# An antibody Fv against the RNA-binding protein KhpA

The binder covers a surface of KhpA, from the Terrabacteria group, formed by helices, a glycine-rich loop and neighboring strands. Exposed backbone and hydrophobic side chains lie among lysines and arginines.

Target sequence: MEQLISYIVKSLVDNPEKVEITTENESEKVVIVRVVVDPSDLGKVIGKGGKIANSIRTIIKSASAKSGRRFIVKISE

Starting design: VH: EVQLVESGGGLVQPGGSLRLSCAASGFNFSYYYMHWVRQAPGKGLEWVAATQAYSGETTYADSVKGRFTISADTSKNTAYLQMNSLRAEDTAVYYCARLPPFDYVDDHYWGQGTLVTVSS VL: DIQMTQSPSSLSASVGDRVTITCRASQSVDDEFAWYQQKPGKAPKLLIYSDDLLASGVPSRFSGSRSGTDFTLTISSLQPEDFATYYCQQELKGWTFGQGTKVEIK

This is the structural model for those sequences.
Amino acid sequence: MEQLISYIVKSLVDNPEKVEITTENESEKVVIVRVVVDPSDLGKVIGKGGKIANSIRTIIKSASAKSGRRFIVKISE
Amino acid sequence: EVQLVESGGGLVQPGGSLRLSCAASGFNFSYYYMHWVRQAPGKGLEWVAATQAYSGETTYADSVKGRFTISADTSKNTAYLQMNSLRAEDTAVYYCARLPPFDYVDDHYWGQGTLVTVSS
Amino acid sequence: DIQMTQSPSSLSASVGDRVTITCRASQSVDDEFAWYQQKPGKAPKLLIYSDDLLASGVPSRFSGSRSGTDFTLTISSLQPEDFATYYCQQELKGWTFGQGTKVEIK
């Protein structure tokens, strides 16, 4: 899952080398994925009206449906 | 530390105008959705407007469309709510907030609120 | 627009009681749903996000659940500090709050 998020985010930004992804198990069934990007790239990941960030979350929800776990994506600078 | 500080509230007559300010510190607010949420005395929360300064996107509740304008000055890290054609039903405490969709848990921030009273 | 209808509008309960508050969305909001607590004179505080996940620092006596478009906030053992008004909120299409539920302790 982290690899999918990393691939998507790095394809959206100008500074892929500055993308940092960390994970934390909130519970057995909930994983928090923290995505930190360069400040100049935050708008590219969030998008107008938050549409890109919401699309990322929708993709992750769909891709993780069989795992039995929820992935919560948090995006910050 | 993240802080949101509202100002500009006061007493105004019906039909009048008032501009509220929300000064943000501890983060670059331009990429986040910044919101105004109001609460009439003894009543519930009502979302009013939101802006994302980065995109220029603005959205409004139907009750304020055409009368209120949300804006931002990124050089001052400040959002504004210009309220025109004020009515008695606009009387409320106005909160500035940073709310989802960008961050669900650690980034819900509210200011202290500023009171707007619309009365003769 | 998505309407959020809370029930009850108010309730009175004793310390130690189990309290249940419900919220119905007029259409599906997926997991873009939250519960807030507001004490008199204070700004709202996030309690529950994504249907049932506790916000940081929120006591485990609070829990959330969803069945279709019906959402439930439960306080398993009411404490004196829990008297407040509770609001549900959807964030899938805009930002809409329920009308609130006032919890009074007797």

Every structure and outcome here is computed, and none is measured. Numbering is sequential along each chain. Binder residues are marked heavy or light, and unmarked residues belong to the target. Each step is compared with the reference, the best design so far, beginning with the starting design.

## The rim of the site

Step 1, heavy Tyr54Arg with light Asp31Glu/Leu53Arg, ranks worse. The variant cannot be placed reliably. In the reference, heavy Tyr54 rests on Gly43, light Asp31 pairs with Lys61, and light Leu53 lies against Val30, Arg70 and Ile72. Added arginines may suit this basic surface poorly.

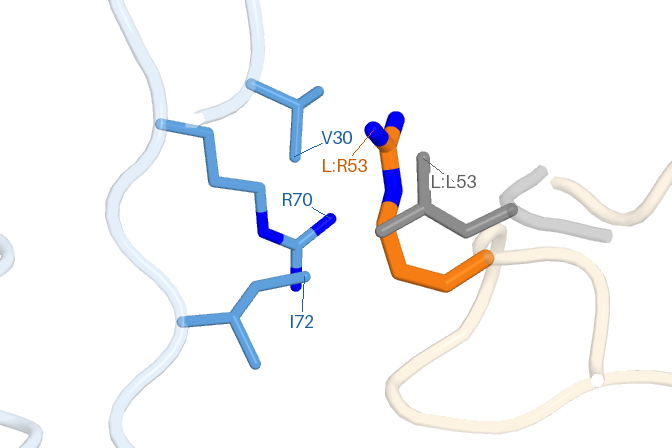
Light Leu53Arg near Val30, Arg70 and Ile72, with the old side chain gray, the new one orange and target residues blue. Dashes in these pictures mark polar contacts in a single prediction; a bond that most other predictions lack is treated as absent in the text.

Heavy Tyr31Trp/Tyr32Val/Phe102Trp, step 2, leaves the ranking about the same. Heavy Trp31 covers Leu42 and Gly43 as tyrosine did, while heavy Val32 gives up a faint contact with Leu42 and Glu77. Heavy Trp102 only grazes the region around Gly50, where phenylalanine sat, so the larger rings bring no evident gain.

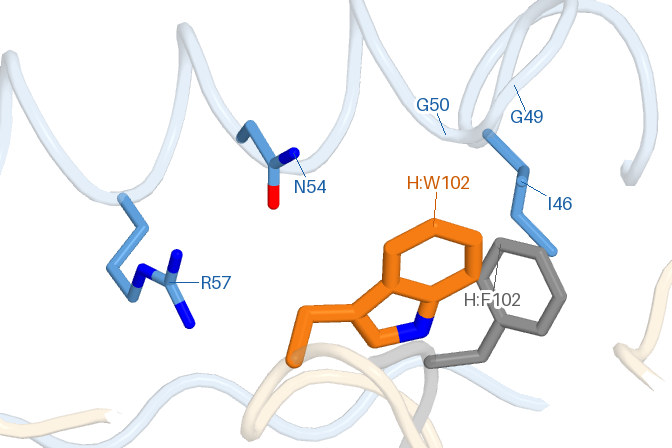
Heavy Phe102Trp among Ile46, Gly49, Gly50, Asn54 and Arg57, with the old binder overlaid on the new pose.

## Heavy CDR3 and its surroundings

The calculation disfavors step 3, heavy Tyr32Glu/Tyr104Glu. Its placement is too uncertain to yield contacts. Heavy Tyr32 grazed Leu42 and the acidic Glu77, and heavy Tyr104 leaned on Arg57. Even on a basic target, acids are apparently no automatic replacement for rings.

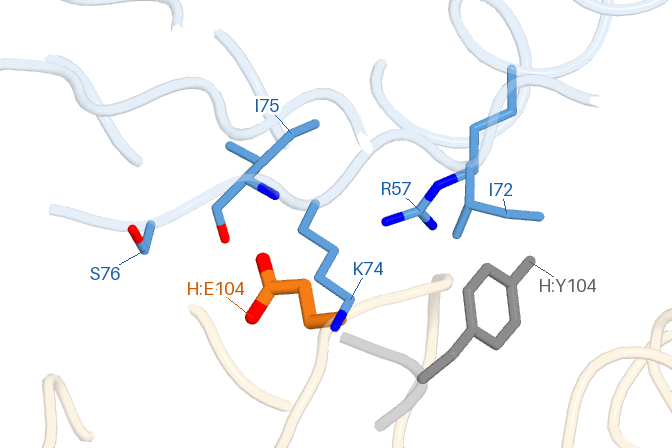
Heavy Tyr104Glu overlaid on the earlier pose, near Arg57, Ile72, Lys74, Ile75 and Ser76.

Step 4, heavy Pro101Leu/Tyr104Ile, ranks better and becomes the reference. Where tyrosine leaned on Arg57, heavy Ile104 nestles against Ala53, Arg57, Val73 and Ile75, and its backbone hydrogen-bonds to that of Ile75. Heavy Asp103 and light Asp31 gain salt bridges to Arg57, while heavy Leu101 merely brushes Ile46 and Gly50. A compact hydrophobic residue plausibly lets the loop settle against the strand, though neither substitution is tested alone.

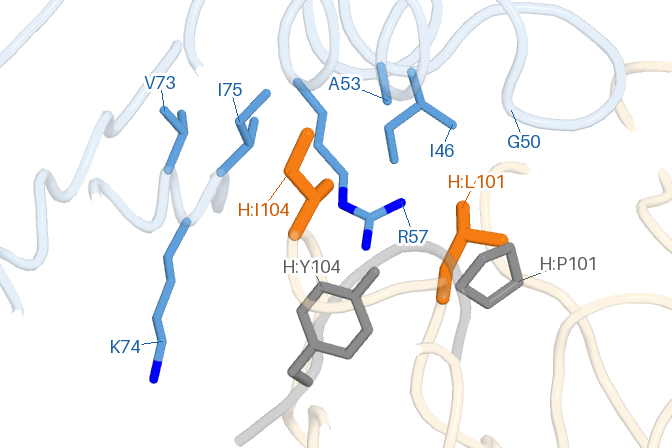
Heavy Tyr104Ile/Pro101Leu with Ile46, Gly50, Ala53, Arg57 and Val73 to Ile75, the old binder overlaid on the new pose.

Step 5, heavy Gln52Arg/Phe102Tyr with light Phe33Leu, is disfavored. Heavy Gln52 hydrogen-bonded to the backbone of Gly47 and Gly49, whereas arginine keeps only the Gly47 bond and leans on Ile46. Heavy Tyr102 shifts from Arg57 toward Gly50, and light residue 33 stays off the target. Lost contacts with Lys48, Ile72 and Lys74 may outweigh new ones elsewhere.

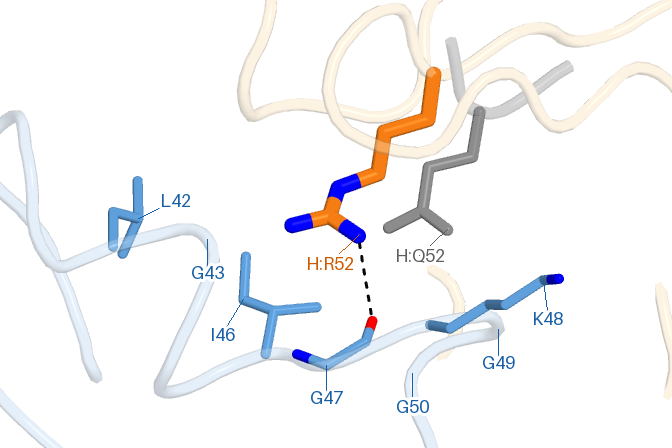
Heavy Gln52Arg beside Leu42, Gly43 and Ile46 to Gly50.

Heavy Leu101Thr with light Asp31Ile ranks worse in step 6. Neither new side chain holds a target contact. Heavy Leu101 touched little, but light Asp31 formed salt bridges to Arg57 and Lys61, making its lost charge the likelier cost.

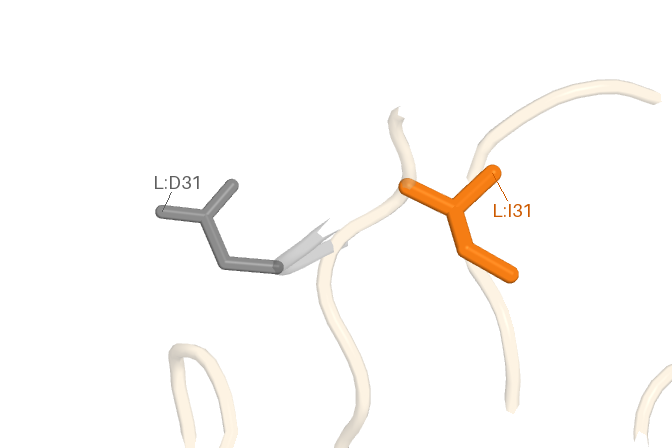
Light Asp31Ile, with the old binder overlaid on the new pose and no target residue close enough to draw.

Step 7, heavy Phe102Leu with light Glu32Phe/Ser50Glu, also ranks worse. Heavy Leu102 keeps Asn54 but loses Arg57. Light Phe32 trades a salt bridge to Arg57 for contact with Asn54 and Arg57, and light Glu50 adds salt bridges to Arg57 and Arg70. Meanwhile heavy Asp103 leaves Ile72 and heavy Ile104 leaves Val73, suggesting that extra charge pairs do not compensate for a looser fit along the strand.

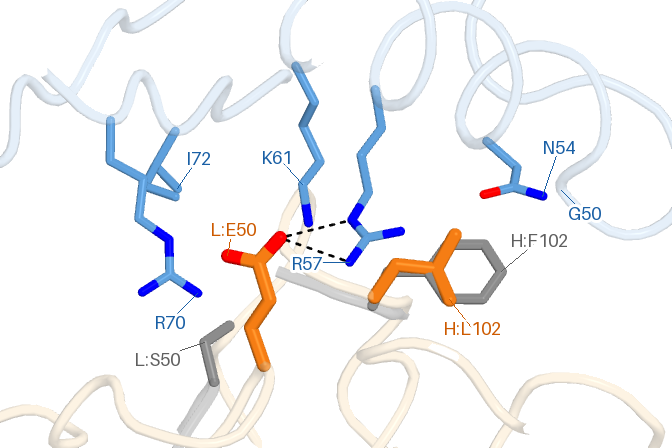
Heavy Phe102Leu and light Ser50Glu near Asn54, Arg57, Lys61 and Arg70.

The ranking hardly moves with step 8, heavy Ile104Val/Asp106Glu, and the reference stays. Heavy Val104 misses Val73 but preserves the other contacts, including the backbone bond to Ile75. Heavy Glu106 pairs with Lys74 as aspartate did. Both positions seem to tolerate a small change in length when the chemistry is kept.

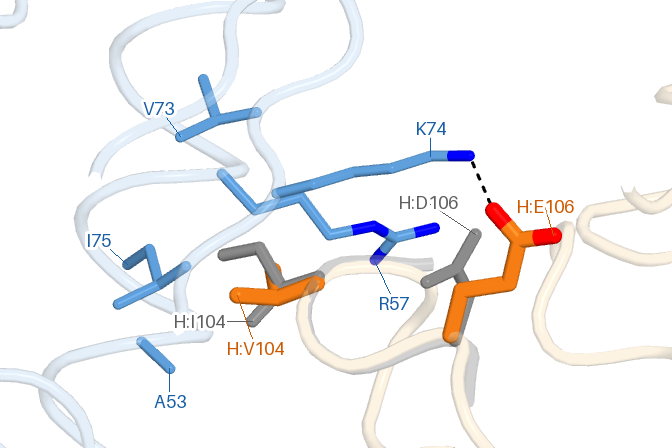
Heavy Ile104Val/Asp106Glu with Ala53, Arg57, Val73, Lys74 and Ile75.

Step 9, heavy Tyr32Arg/Leu101Met with light Leu53Glu, ranks far worse. No dependable complex is predicted. In the reference, heavy Tyr32 touches Leu42 and hydrogen-bonds to Glu77, heavy Leu101 makes slight contact, and light Leu53 covers Ile72. Putting charges against hydrophobic target residues is a possible cause.

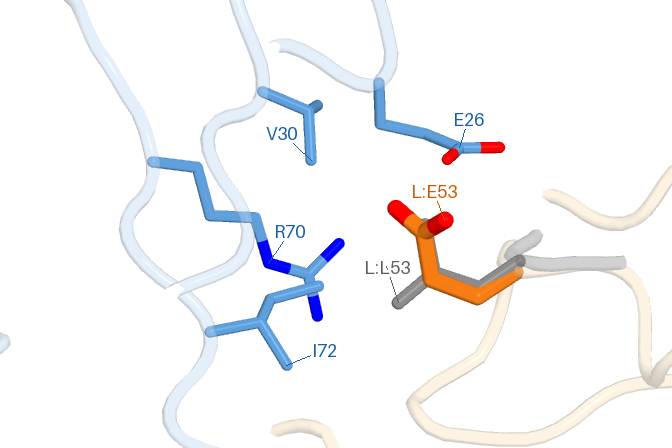
Light Leu53Glu near Glu26, Val30, Arg70 and Ile72.

## The helix at Asn54 and Arg57

Light Glu32Tyr, step 10, is favored by the calculation and carried forward. Glutamate offered a salt bridge to Arg57, while tyrosine lies against that arginine and hydrogen-bonds to both it and Asn54. This lone substitution suggests that a polar ring serves better here than another acid, perhaps because heavy Asp103 and light Asp31 already meet the arginine's charge.

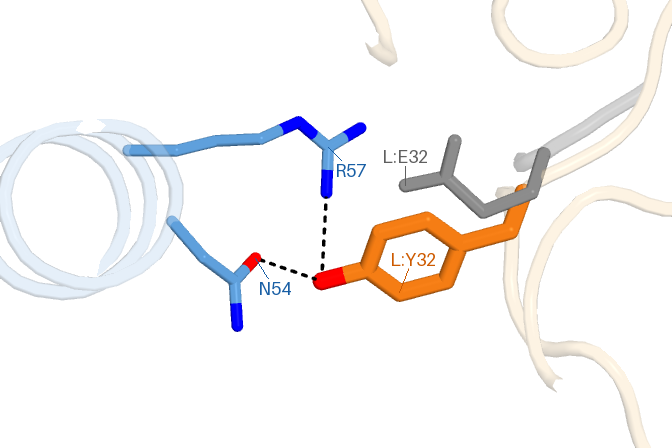
Light Glu32Tyr beside Asn54 and Arg57.

Step 11, heavy Phe27Trp/Leu101Tyr, ranks worse. Heavy residue 27 has no lasting target contact in either form, and heavy Tyr101 skims Gly49 and Gly50 where leucine skimmed Ile46, Gly50 and Ala53. Heavy Tyr32 loses its bond to Glu77, but the contacts otherwise explain little.

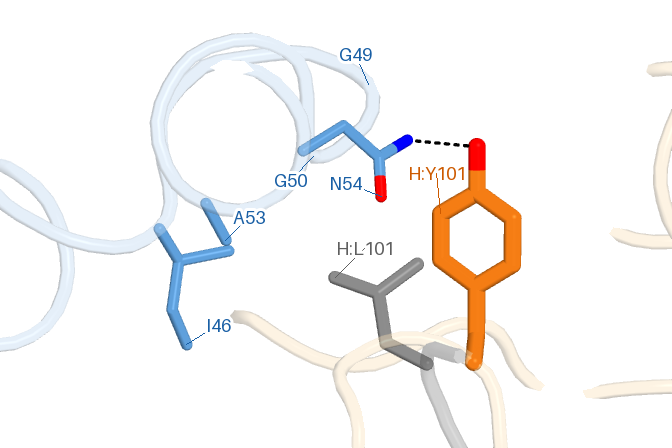
Heavy Leu101Tyr near Ile46, Gly49, Gly50, Ala53 and Asn54.

Heavy Tyr54Asp/Phe102Ala with light Tyr32Arg is disfavored in step 12. Heavy Asp54 abandons the ring's contacts with Gly43, Gly47 and Lys48, and heavy Ala102 touches Arg57 instead of Asn54. Light Arg32 replaces hydrogen bonds with a positive charge close to Arg57. Repulsion and lost aromatic surface could both contribute.

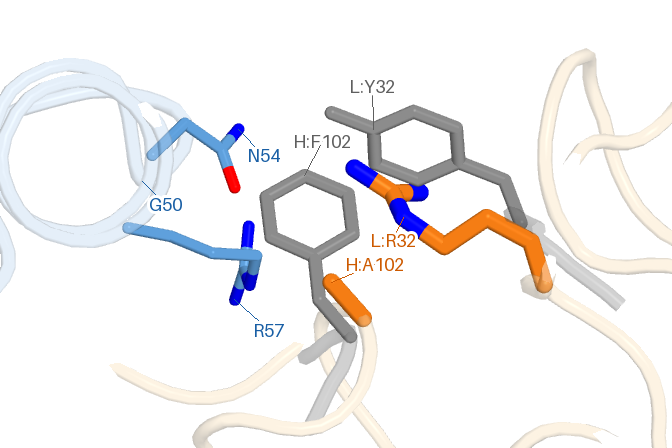
Heavy Phe102Ala and light Tyr32Arg with Gly50, Asn54 and Arg57.

## The glycine-rich loop and adjoining helices

Step 13, heavy Ser55Tyr/Val105Leu with light Asp51Ala, ranks better, and all three substitutions enter the reference. Heavy Ser55 touched only Lys48, whereas tyrosine spans Gly47 and Lys48 and hydrogen-bonds to the Gly43 backbone. Heavy Leu105 retains contact with Ile46, and light residue 51 remains off the target. Heavy Tyr33 and Glu57 gain bonds to the loop backbone as heavy Gln52 loses its own. Glycines leave backbone accessible to a flat, polar ring, which may explain part of the gain.

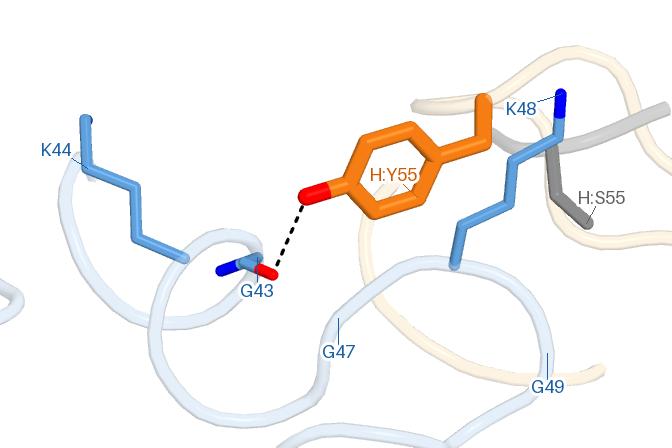
Heavy Ser55Tyr with Gly43, Lys44, Gly47, Lys48 and Gly49.

Step 14, light Tyr32His/Ser50Thr, ranks about level, leaving the reference in place. Light His32 still touches Asn54 and hydrogen-bonds to Arg57, retaining part of tyrosine's role. Light Thr50, like serine, only brushes Arg57 and Arg70.

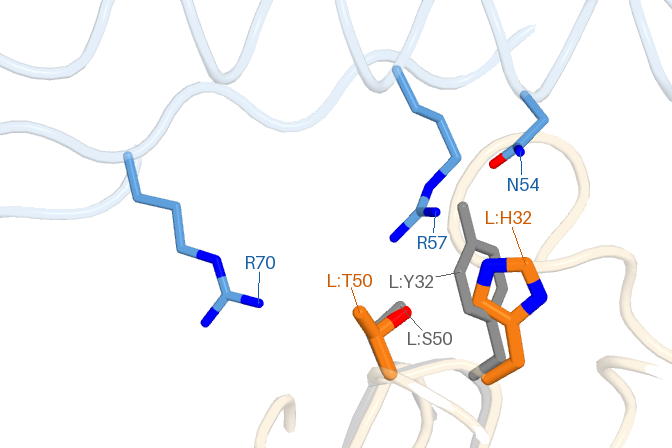
Light Tyr32His/Ser50Thr near Asn54, Arg57 and Arg70.

The calculation favors step 15, heavy Phe102Tyr/His108Glu, which becomes the reference. Heavy Tyr102 rests on Asn54 and Arg57 just as phenylalanine did, and heavy residue 108 makes no lasting contact either way, so contacts do not explain the gain. Added negative charge might help at a distance. Heavy Phe102Tyr also appeared in the disfavored step 5 and cannot take the credit alone.

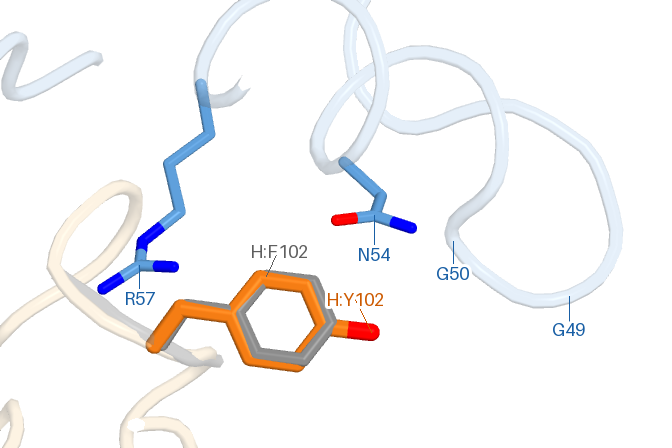
Heavy Phe102Tyr beside Gly49, Gly50, Asn54 and Arg57.

Step 16, heavy Tyr102Gly/Asp103Gly with light Lys93Asp, ranks far worse. The glycines make backbone bonds to Arg57 and Lys74, but the ring against Asn54 and Arg57 is gone, as are the aspartate's salt bridge to Arg57 and its contact with Ile72. Light residue 93 stays clear of the target. Lost side chains and a more flexible loop are the likely costs.

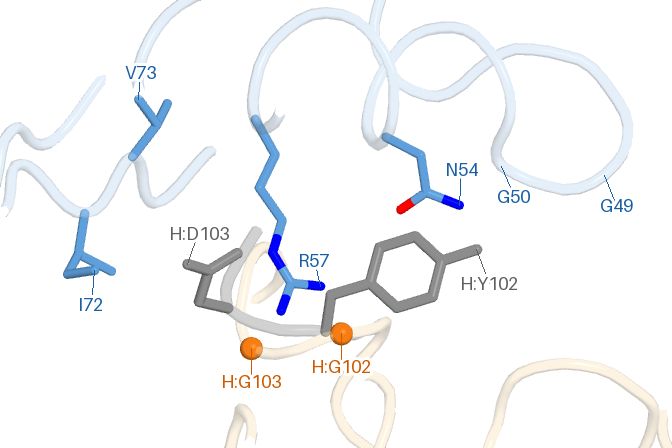
Heavy Tyr102Gly/Asp103Gly near Gly49, Gly50, Asn54, Arg57, Ile72 and Val73.

## The whole interface

The best design comes from step 15. It ranks far better than the start, and its interface is predicted with confidence. It carries heavy Ser55Tyr/Pro101Leu/Phe102Tyr/Tyr104Ile/Val105Leu/His108Glu and light Glu32Tyr/Asp51Ala.

Final design: VH: EVQLVESGGGLVQPGGSLRLSCAASGFNFSYYYMHWVRQAPGKGLEWVAATQAYYGETTYADSVKGRFTISADTSKNTAYLQMNSLRAEDTAVYYCARLPLYDILDDEYWGQGTLVTVSS VL: DIQMTQSPSSLSASVGDRVTITCRASQSVDDYFAWYQQKPGKAPKLLIYSADLLASGVPSRFSGSRSGTDFTLTISSLQPEDFATYYCQQELKGWTFGQGTKVEIK

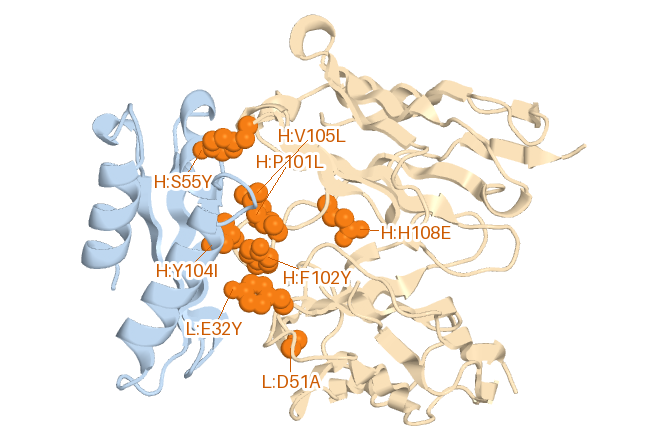
The final complex, with the target pale blue, the binder pale orange and side chains that differ from the start as orange spheres.

The predictions favor a compact hydrophobic residue, isoleucine or valine, at heavy 104, lying against Ala53 and Ile75 and pairing with the Ile75 backbone. Around Asn54 and Arg57 they favor an aromatic at heavy 102 and a hydrogen-bonding ring at light 32, the only position where a substitution succeeds in isolation. Acids at heavy 103 and 106 and light 31 and 52 meet Arg57, Lys61, Arg70 and Lys74. Tyrosines at heavy 31 to 33, 54 and 55 cover the surface from Pro39 through the glycine-rich loop, while heavy Leu105 and light Leu53 shield Ile46 and Ile72.

Judging from combined substitutions, the predictions argue against new arginines facing this basic surface, charges in place of hydrophobic contacts, removing the acid at light 31, and stripping the side chains from heavy 102 and 103.